# A minibinder against a Chloroflexota NADP-binding domain

An open β-strand edge beside nonpolar side chains poses a double problem: backbone groups need hydrogen-bond partners, and greasy surfaces need cover from water. Here that site belonged to a 6-phosphogluconate dehydrogenase NADP-binding domain-containing protein from Chloroflexota. All structures and outcomes came from computer prediction, not laboratory measurement.

Target sequence: MKLRVGFIGLGEMGKWMALNVGKAGFPLTVYDIRPDAVKVLVESGAKAAESPADVAEKTDCVMLSLPDTQAVEDVIWGENGLMNRLSSGSILVDLSTINYTADRFRVQPQFNSHR

Starting 68-residue minibinder: SNAVRLRGYLYGSKDLEITSATYDPKKDISTTNVYDRKKKEGYRFTLKQDGDKVTLKLENGKKPFPPQ

Predicted starting complex, target first:
């Protein structure tokens, strides 16, 4: 049984990372506000979600590739955001290209528990 | 230049464990292994950054992935 993957943010980097996940054979559900980006992924075999919450409901692992911190916060806690339907035992992976004051964290993977 | 980071969060589960997290600075490769004790499944997330090219690899297995 393969991990069901959600991918939110299908910009320049996100689109290619999502295509790579799908190419590896993972069931993939995608969301982006831009319909042309979603269409590319659907044509490759992904399923479109209606919202970030819909992604969370349908997947075990949600990956984010978003342009800034506000976009990440909106996707997580906003209207129809992930937290509305994110299940205990889910994995959230943030691949966003945002600058943190602690740049050395970008060279080391970090996973945290969240209640 | 934009940098991509591999940052993960294990939401609300006592059965998920980060079993390894490594970074290879020569190749700019980040690797994180997660094990789900309830499902008895291992996951490995690999992020490689080569200039502006970013490659994400996800692996799913029946056993914990070994450390790098």
């Amino acid at each position: 049984m393969k991990l069901r993957v959600g991918f939110i943010g299908l910009g320049e980097m996100g689109k290619w990372m999502a295509l790579n996940v799908g190419k590896a054979g993972f069931p993939l559900t995608v969301y982006d506000i831009r319909p042309d980006a979603v269409k590319v992924l659907v044509e490759s075999g992904a399923k479109a979600a209606e919202s970030p919450a819909d992604v969370a409901e349908k997947t075990d692992c949600v990956m984010l590739s978003l342009p800034d911190t506000q976009a990440v916060e909106d996707v997580i806690w906003g209207e129809n955001g992930l937290m509305n339907r994110l299940s205990s035992g889910s994995i959230l992976v943030d691949l966003s290209t945002i600058n943190y004051t602690a740049d050395r964290f970008r060279v080391q993977p970090q996973f945290n528990s969240h209640r | 230049s934009n940098a991509v980071r591999l940052r993960g969060y294990l939401y609300g589960s006592k059965d998920l464990e980060i079993t390894s997290a490594t970074y290879d600075p020569k190749k700019d490769i980040s690797t994180t292994n997660v094990y789900d004790r309830k499902k008895k499944e291992g996951y490995r997330f690999t992020l490689k950054q080569d200039g502006d090219k970013v490659t994400l690899k996800l692996e799913n297995g029946k056993k914990p992935f070994p450390p790098q």

The binder's first strand paired with the target between Gly89 and Asp94, while its sheet covered nearby hydrophobic residues. Each trial was built on, and compared with, the current lead, the best design up to that point.

## The strand edge and its flanks

Trial 1 made the change V34A, and the modelled interface deteriorated. Binder Val34 had rested against target Phe111, whereas alanine held no steady contact and the binder shifted. The smaller side chain probably gave too little nonpolar cover.

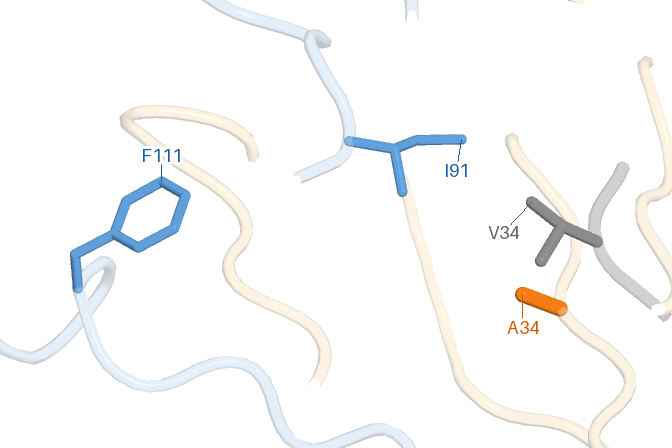
V34A near target Ile91 and Phe111, with the old side chain gray, the new one orange and target residues blue. Dashes in these pictures mark polar contacts in a single prediction; a bond that most other predictions lack is treated as absent in the text.

In trial 2, V4W+S13N weakened the modelled interaction. Binder Val4 had packed against target Met13 and Leu95, but tryptophan only grazed Ile98 and Asp103. Binder residue 13 remained marginal. Poor fit of the indole was a plausible cause, though neither change was tested alone.

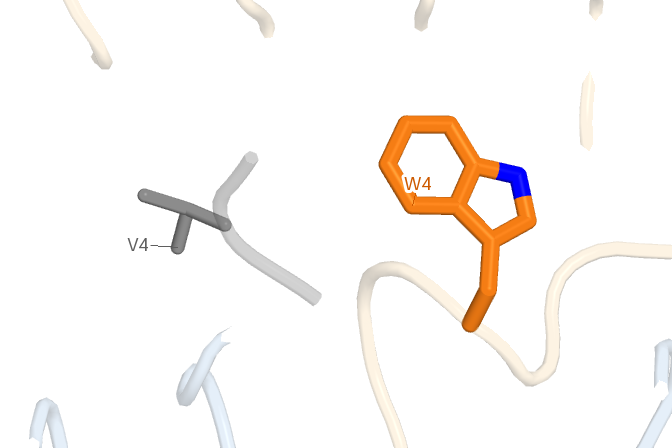
V4W, with the old binder overlaid on the new pose and no target residue near enough to draw.

With Y11R in trial 3, the modelled interface deteriorated. Binder residue 11 kept its backbone pairing but lost packing against target Met83 and Ser88. Arginine reached target Phe111 and hydrogen-bonded to the Leu86 backbone, apparently without making up for the aromatic ring.

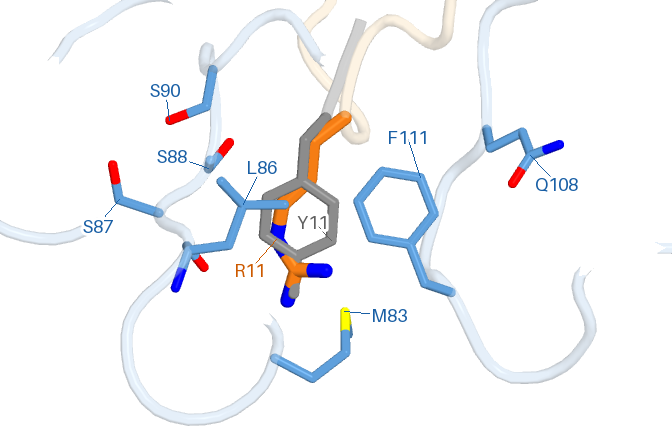
Y11R beside target Met83, Leu86, Ser87, Ser88 and Phe111.

Trial 4 combined A3N+E59Q; the modelled interface improved, and the pair entered the current lead. Both positions only brushed the target, before and after. The gain may have come from a shift in pose, which let binder Leu6 hydrogen-bond to target Ser113 and binder Arg7 meet target Asn112. Neither change could be credited alone.

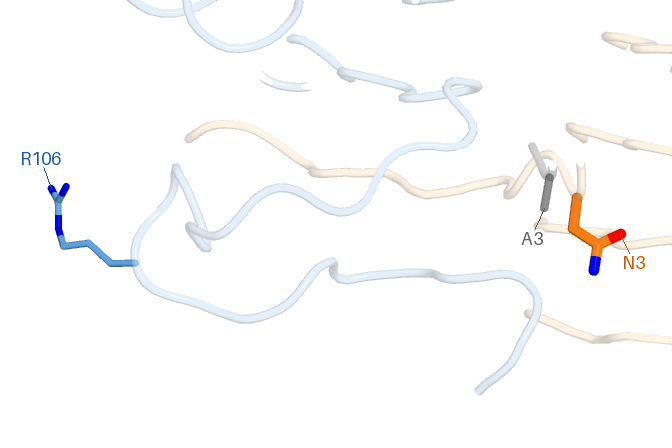
A3N with target Arg106.

N3S, in trial 5, made the modelled interaction weaker. Binder Asn3 had only skimmed target Thr97, while serine formed a backbone hydrogen bond with target Ile98. However, the binder moved, and its Val4 and Leu6 lost contacts that may have mattered more.

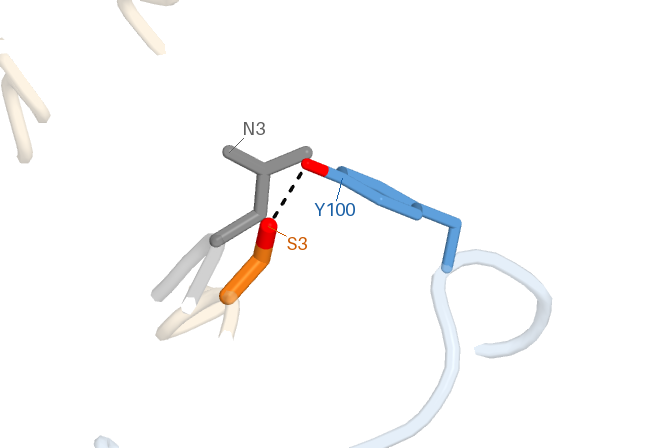
N3S with target Tyr100.

## The sheet face and its margins

Trial 6 introduced L47R, and the modelled interface deteriorated sharply. Binder Leu47 had lightly touched target Met17 and Leu95, and arginine lay loosely in the same area. The pose shifted, taking binder Val4 off target Met13, Leu95 and Thr97. A charge was probably costly in such nonpolar surroundings.

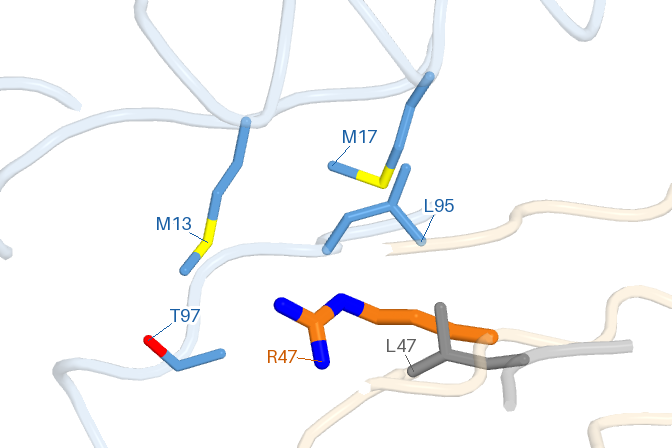
L47R among target Met13, Met17, Leu95 and Thr97.

After L58M in trial 7, the modelled interaction was much weaker. Binder Leu58 had leaned on target Phe26; methionine also reached Val5, Val21 and Met63, while the salt bridge from binder Lys39 to target Asp60 disappeared. These contacts did not readily explain so large a loss.

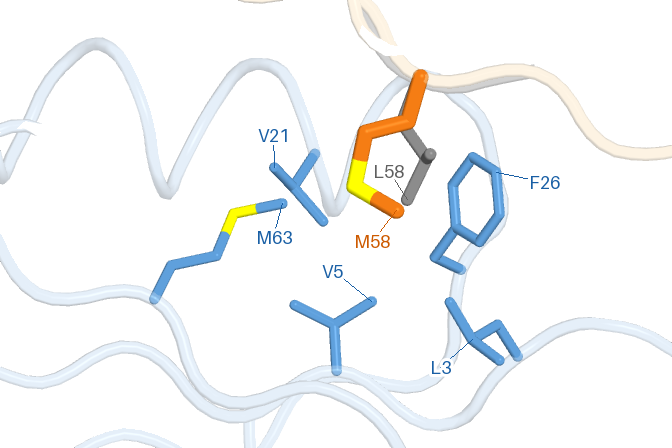
L58M among target Val5, Val21, Phe26 and Met63.

Trial 8 paired V4L+Y11H, and the modelled interface deteriorated. Binder residue 4 lost target Leu95. Binder His11 kept the backbone pairing and target Leu86 but gave up Met83, Ser87 and Ser88. Either loss of packing could have been responsible.

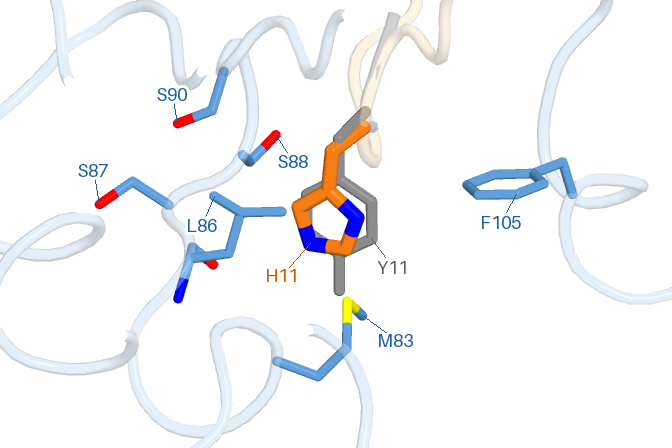
Y11H beside target Met83, Leu86, Ser87 and Ser88.

In trial 9, N60Q strengthened the modelled interaction and was carried forward. Like asparagine, binder Gln60 hydrogen-bonded to the target's Leu3 backbone and lay against Phe26. It also bonded to the target's Met1 backbone and packed against Lys2. The extra methylene probably suited the distance to this end of the target.

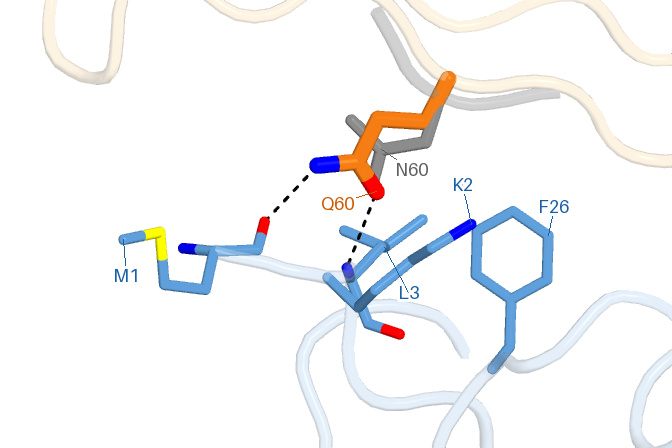
N60Q with target Met1, Lys2, Leu3 and Phe26.

## The pairing strand and its surroundings

Trial 10 tested G8V, which improved the modelled interface and joined the current lead. Binder Gly8 had offered a backbone hydrogen bond to target Arg106; valine instead packed against target Val93. A compact β-branched side chain likely both filled space and favored the strand conformation.

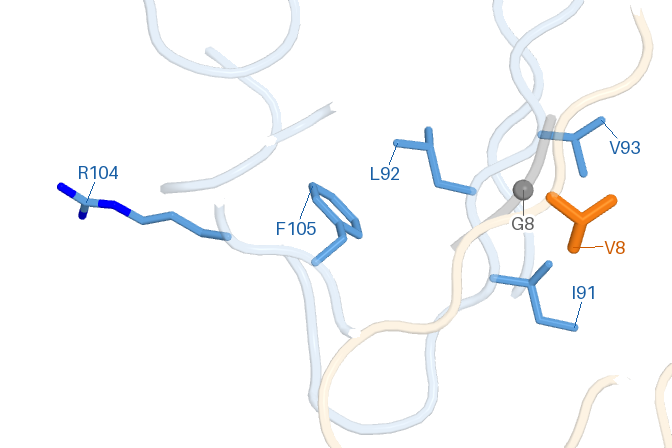
G8V beside target Ile91, Leu92 and Val93.

R7N in trial 11 left the modelled interaction about the same, so the current lead stood. Binder Asn7 kept the backbone pairing with target Asp94 but lost arginine's contacts with Ile98 and Asn99. Those apparently contributed little.

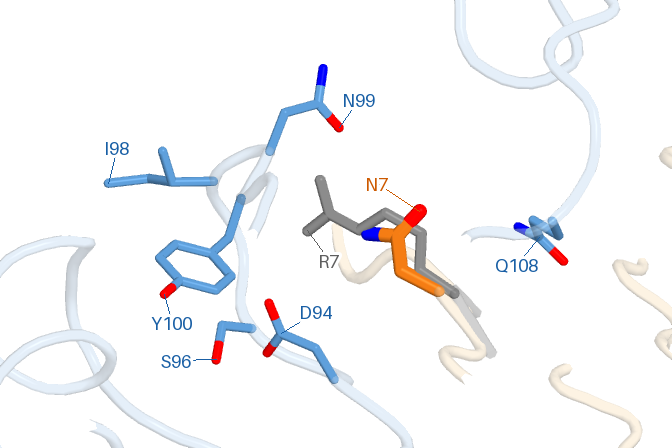
R7N with target Asp94, Ile98 and Asn99.

The modelled interface also held steady with Y43L in trial 12, and the change was not kept. Binder residue 43 retained target Leu3 and lost Ile91, while binder Gln60 gained packing against target Leu3. A smaller hydrophobic group seemed sufficient.

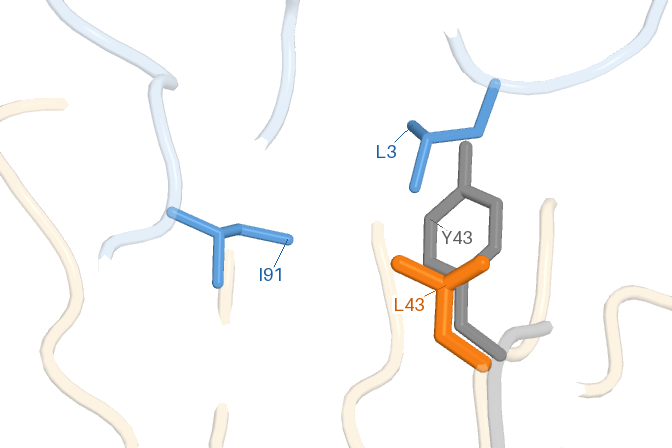
Y43L with target Leu3 and Ile91.

Trial 13, A21Q+Q60E, made no clear difference to the modelled interaction and was set aside. Binder residue 21 lost its faint touch on target Phe111. In a shifted pose, binder Glu60 kept target Leu3 and Phe26 but not Met1 or Lys2. Side-chain length may have mattered more than those contacts, although the paired change left this uncertain.

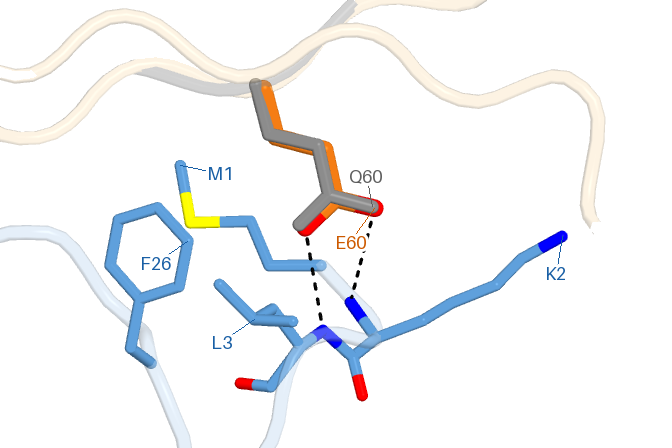
Q60E with target Met1, Lys2, Leu3 and Phe26.

With V8F in trial 14, the modelled interface deteriorated. Binder Phe8 reached target Ile91 as well as Val93, but its neighbors Tyr9 and Leu10 lost target Val107 and Arg106, respectively. The ring was perhaps too bulky for a space that suited valine.

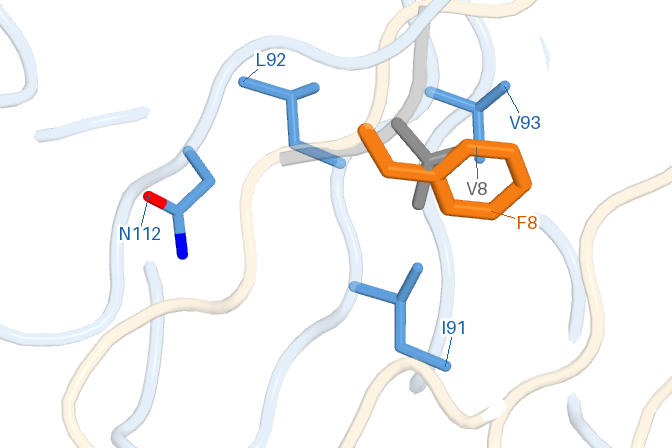
V8F beside target Ile91, Leu92 and Val93.

Trial 15 introduced R5Q+P25E, leaving the modelled interaction essentially unchanged and the current lead in place. Binder Arg5 had rested on target His114, whereas glutamine only skimmed target residues 94 to 96. Binder residue 25 had no lasting contact in either form.

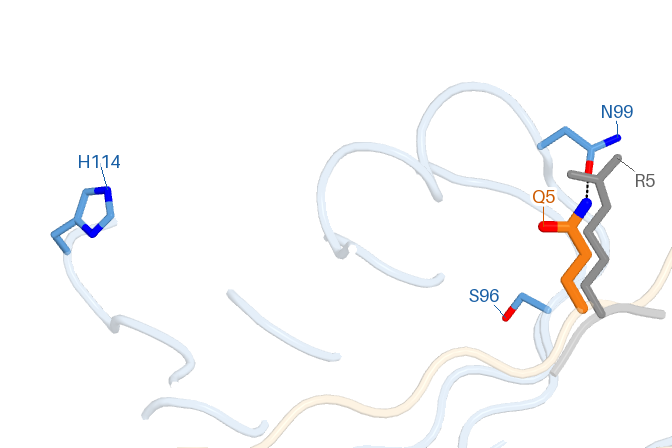
R5Q with target Ser96, Asn99 and His114.

L10Q, in trial 16, gave a comparable modelled interface and was not retained. Binder Leu10 had packed against target Ile91 and Arg106 and paired with the latter's backbone. As the pose shifted, glutamine packed and paired with target Asn112 instead, which may have compensated.

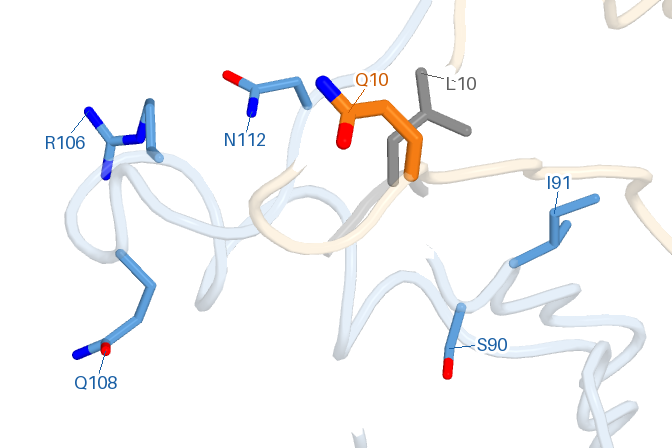
L10Q with target Ile91, Arg106 and Asn112.

In trial 17, A21T+V54A left the modelled interaction much as it was, and neither change was kept. Binder residue 21 traded a glancing contact with target Phe111 for one with His114. Binder residue 54 left target Met13 and only brushed Met17. The binder also moved, and new bonds from its Tyr9 to target Thr101 may have offset the loss.

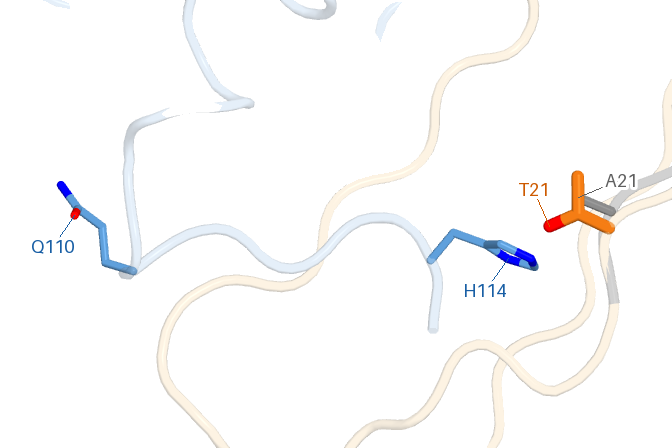
A21T with target Gln110 and His114.

Trial 18 made S13R, with no appreciable effect on the modelled interface, so serine stayed. The pose shifted, and binder residue 13 kept its backbone hydrogen bond to target Ser88 while losing that to Arg106. The latter appeared dispensable.

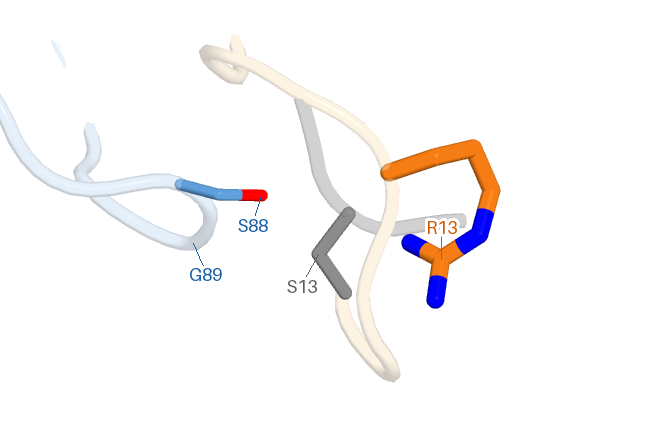
S13R with target Ser88 and Gly89.

## The binder's fifth strand

L56F+L58G, in trial 19, weakened the modelled interaction. Binder Phe56 kept leucine's contacts with target Met17, Met63 and Leu95 and added Val93, but binder Gly58 scarcely reached target Phe26, and the pose shifted. Crowding at 56, lost packing at 58 or a more flexible strand could each have contributed.

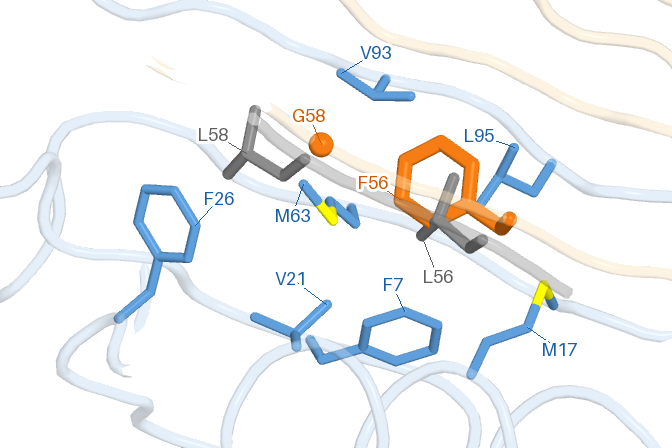
L56F+L58G among target Met17, Phe26, Met63, Val93 and Leu95.

## The whole interface

The best design came from trial 10 and carried A3N+G8V+E59Q+N60Q. Its modelled interface was greatly improved over the start and was predicted with confidence.

Final sequence: SNNVRLRVYLYGSKDLEITSATYDPKKDISTTNVYDRKKKEGYRFTLKQDGDKVTLKLQQGKKPFPPQ

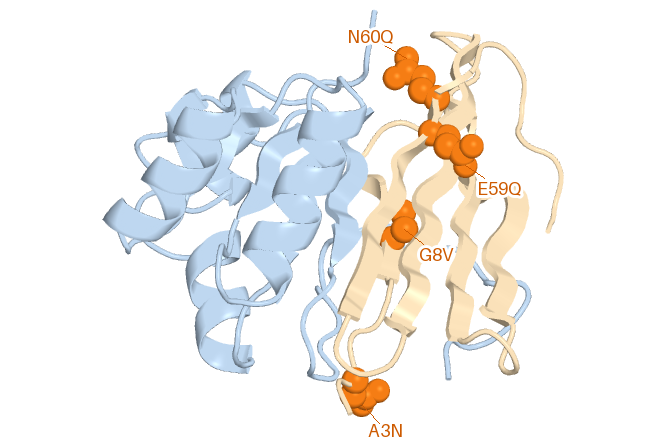
The final complex, with the target pale blue, the binder pale orange and side chains that differ from the start as orange spheres.

The predictions favored a binder strand whose residues 7, 9 and 11 paired with the target backbone from Gly89 to Asp94. On that strand, they preferred valine at 8 against target Val93, and tyrosine at 11 against target Met83 and the following loop. Nonpolar cover came from binder Val4, Tyr43, Phe45, Leu56 and Leu58, while a glutamine-length polar side chain at 60 suited the target's N terminus. At binder position 3, asparagine did better than serine.

Binder positions 7, 10, 13 and 43 tolerated the single changes tried. The predictions argued against arginine at 11 or 47, phenylalanine at 8, alanine at 34 and methionine at 58, and less certainly against larger residues at 4. Overall, they appeared to favor nonpolar side chains sized to their space over ones that simply touched more of the target.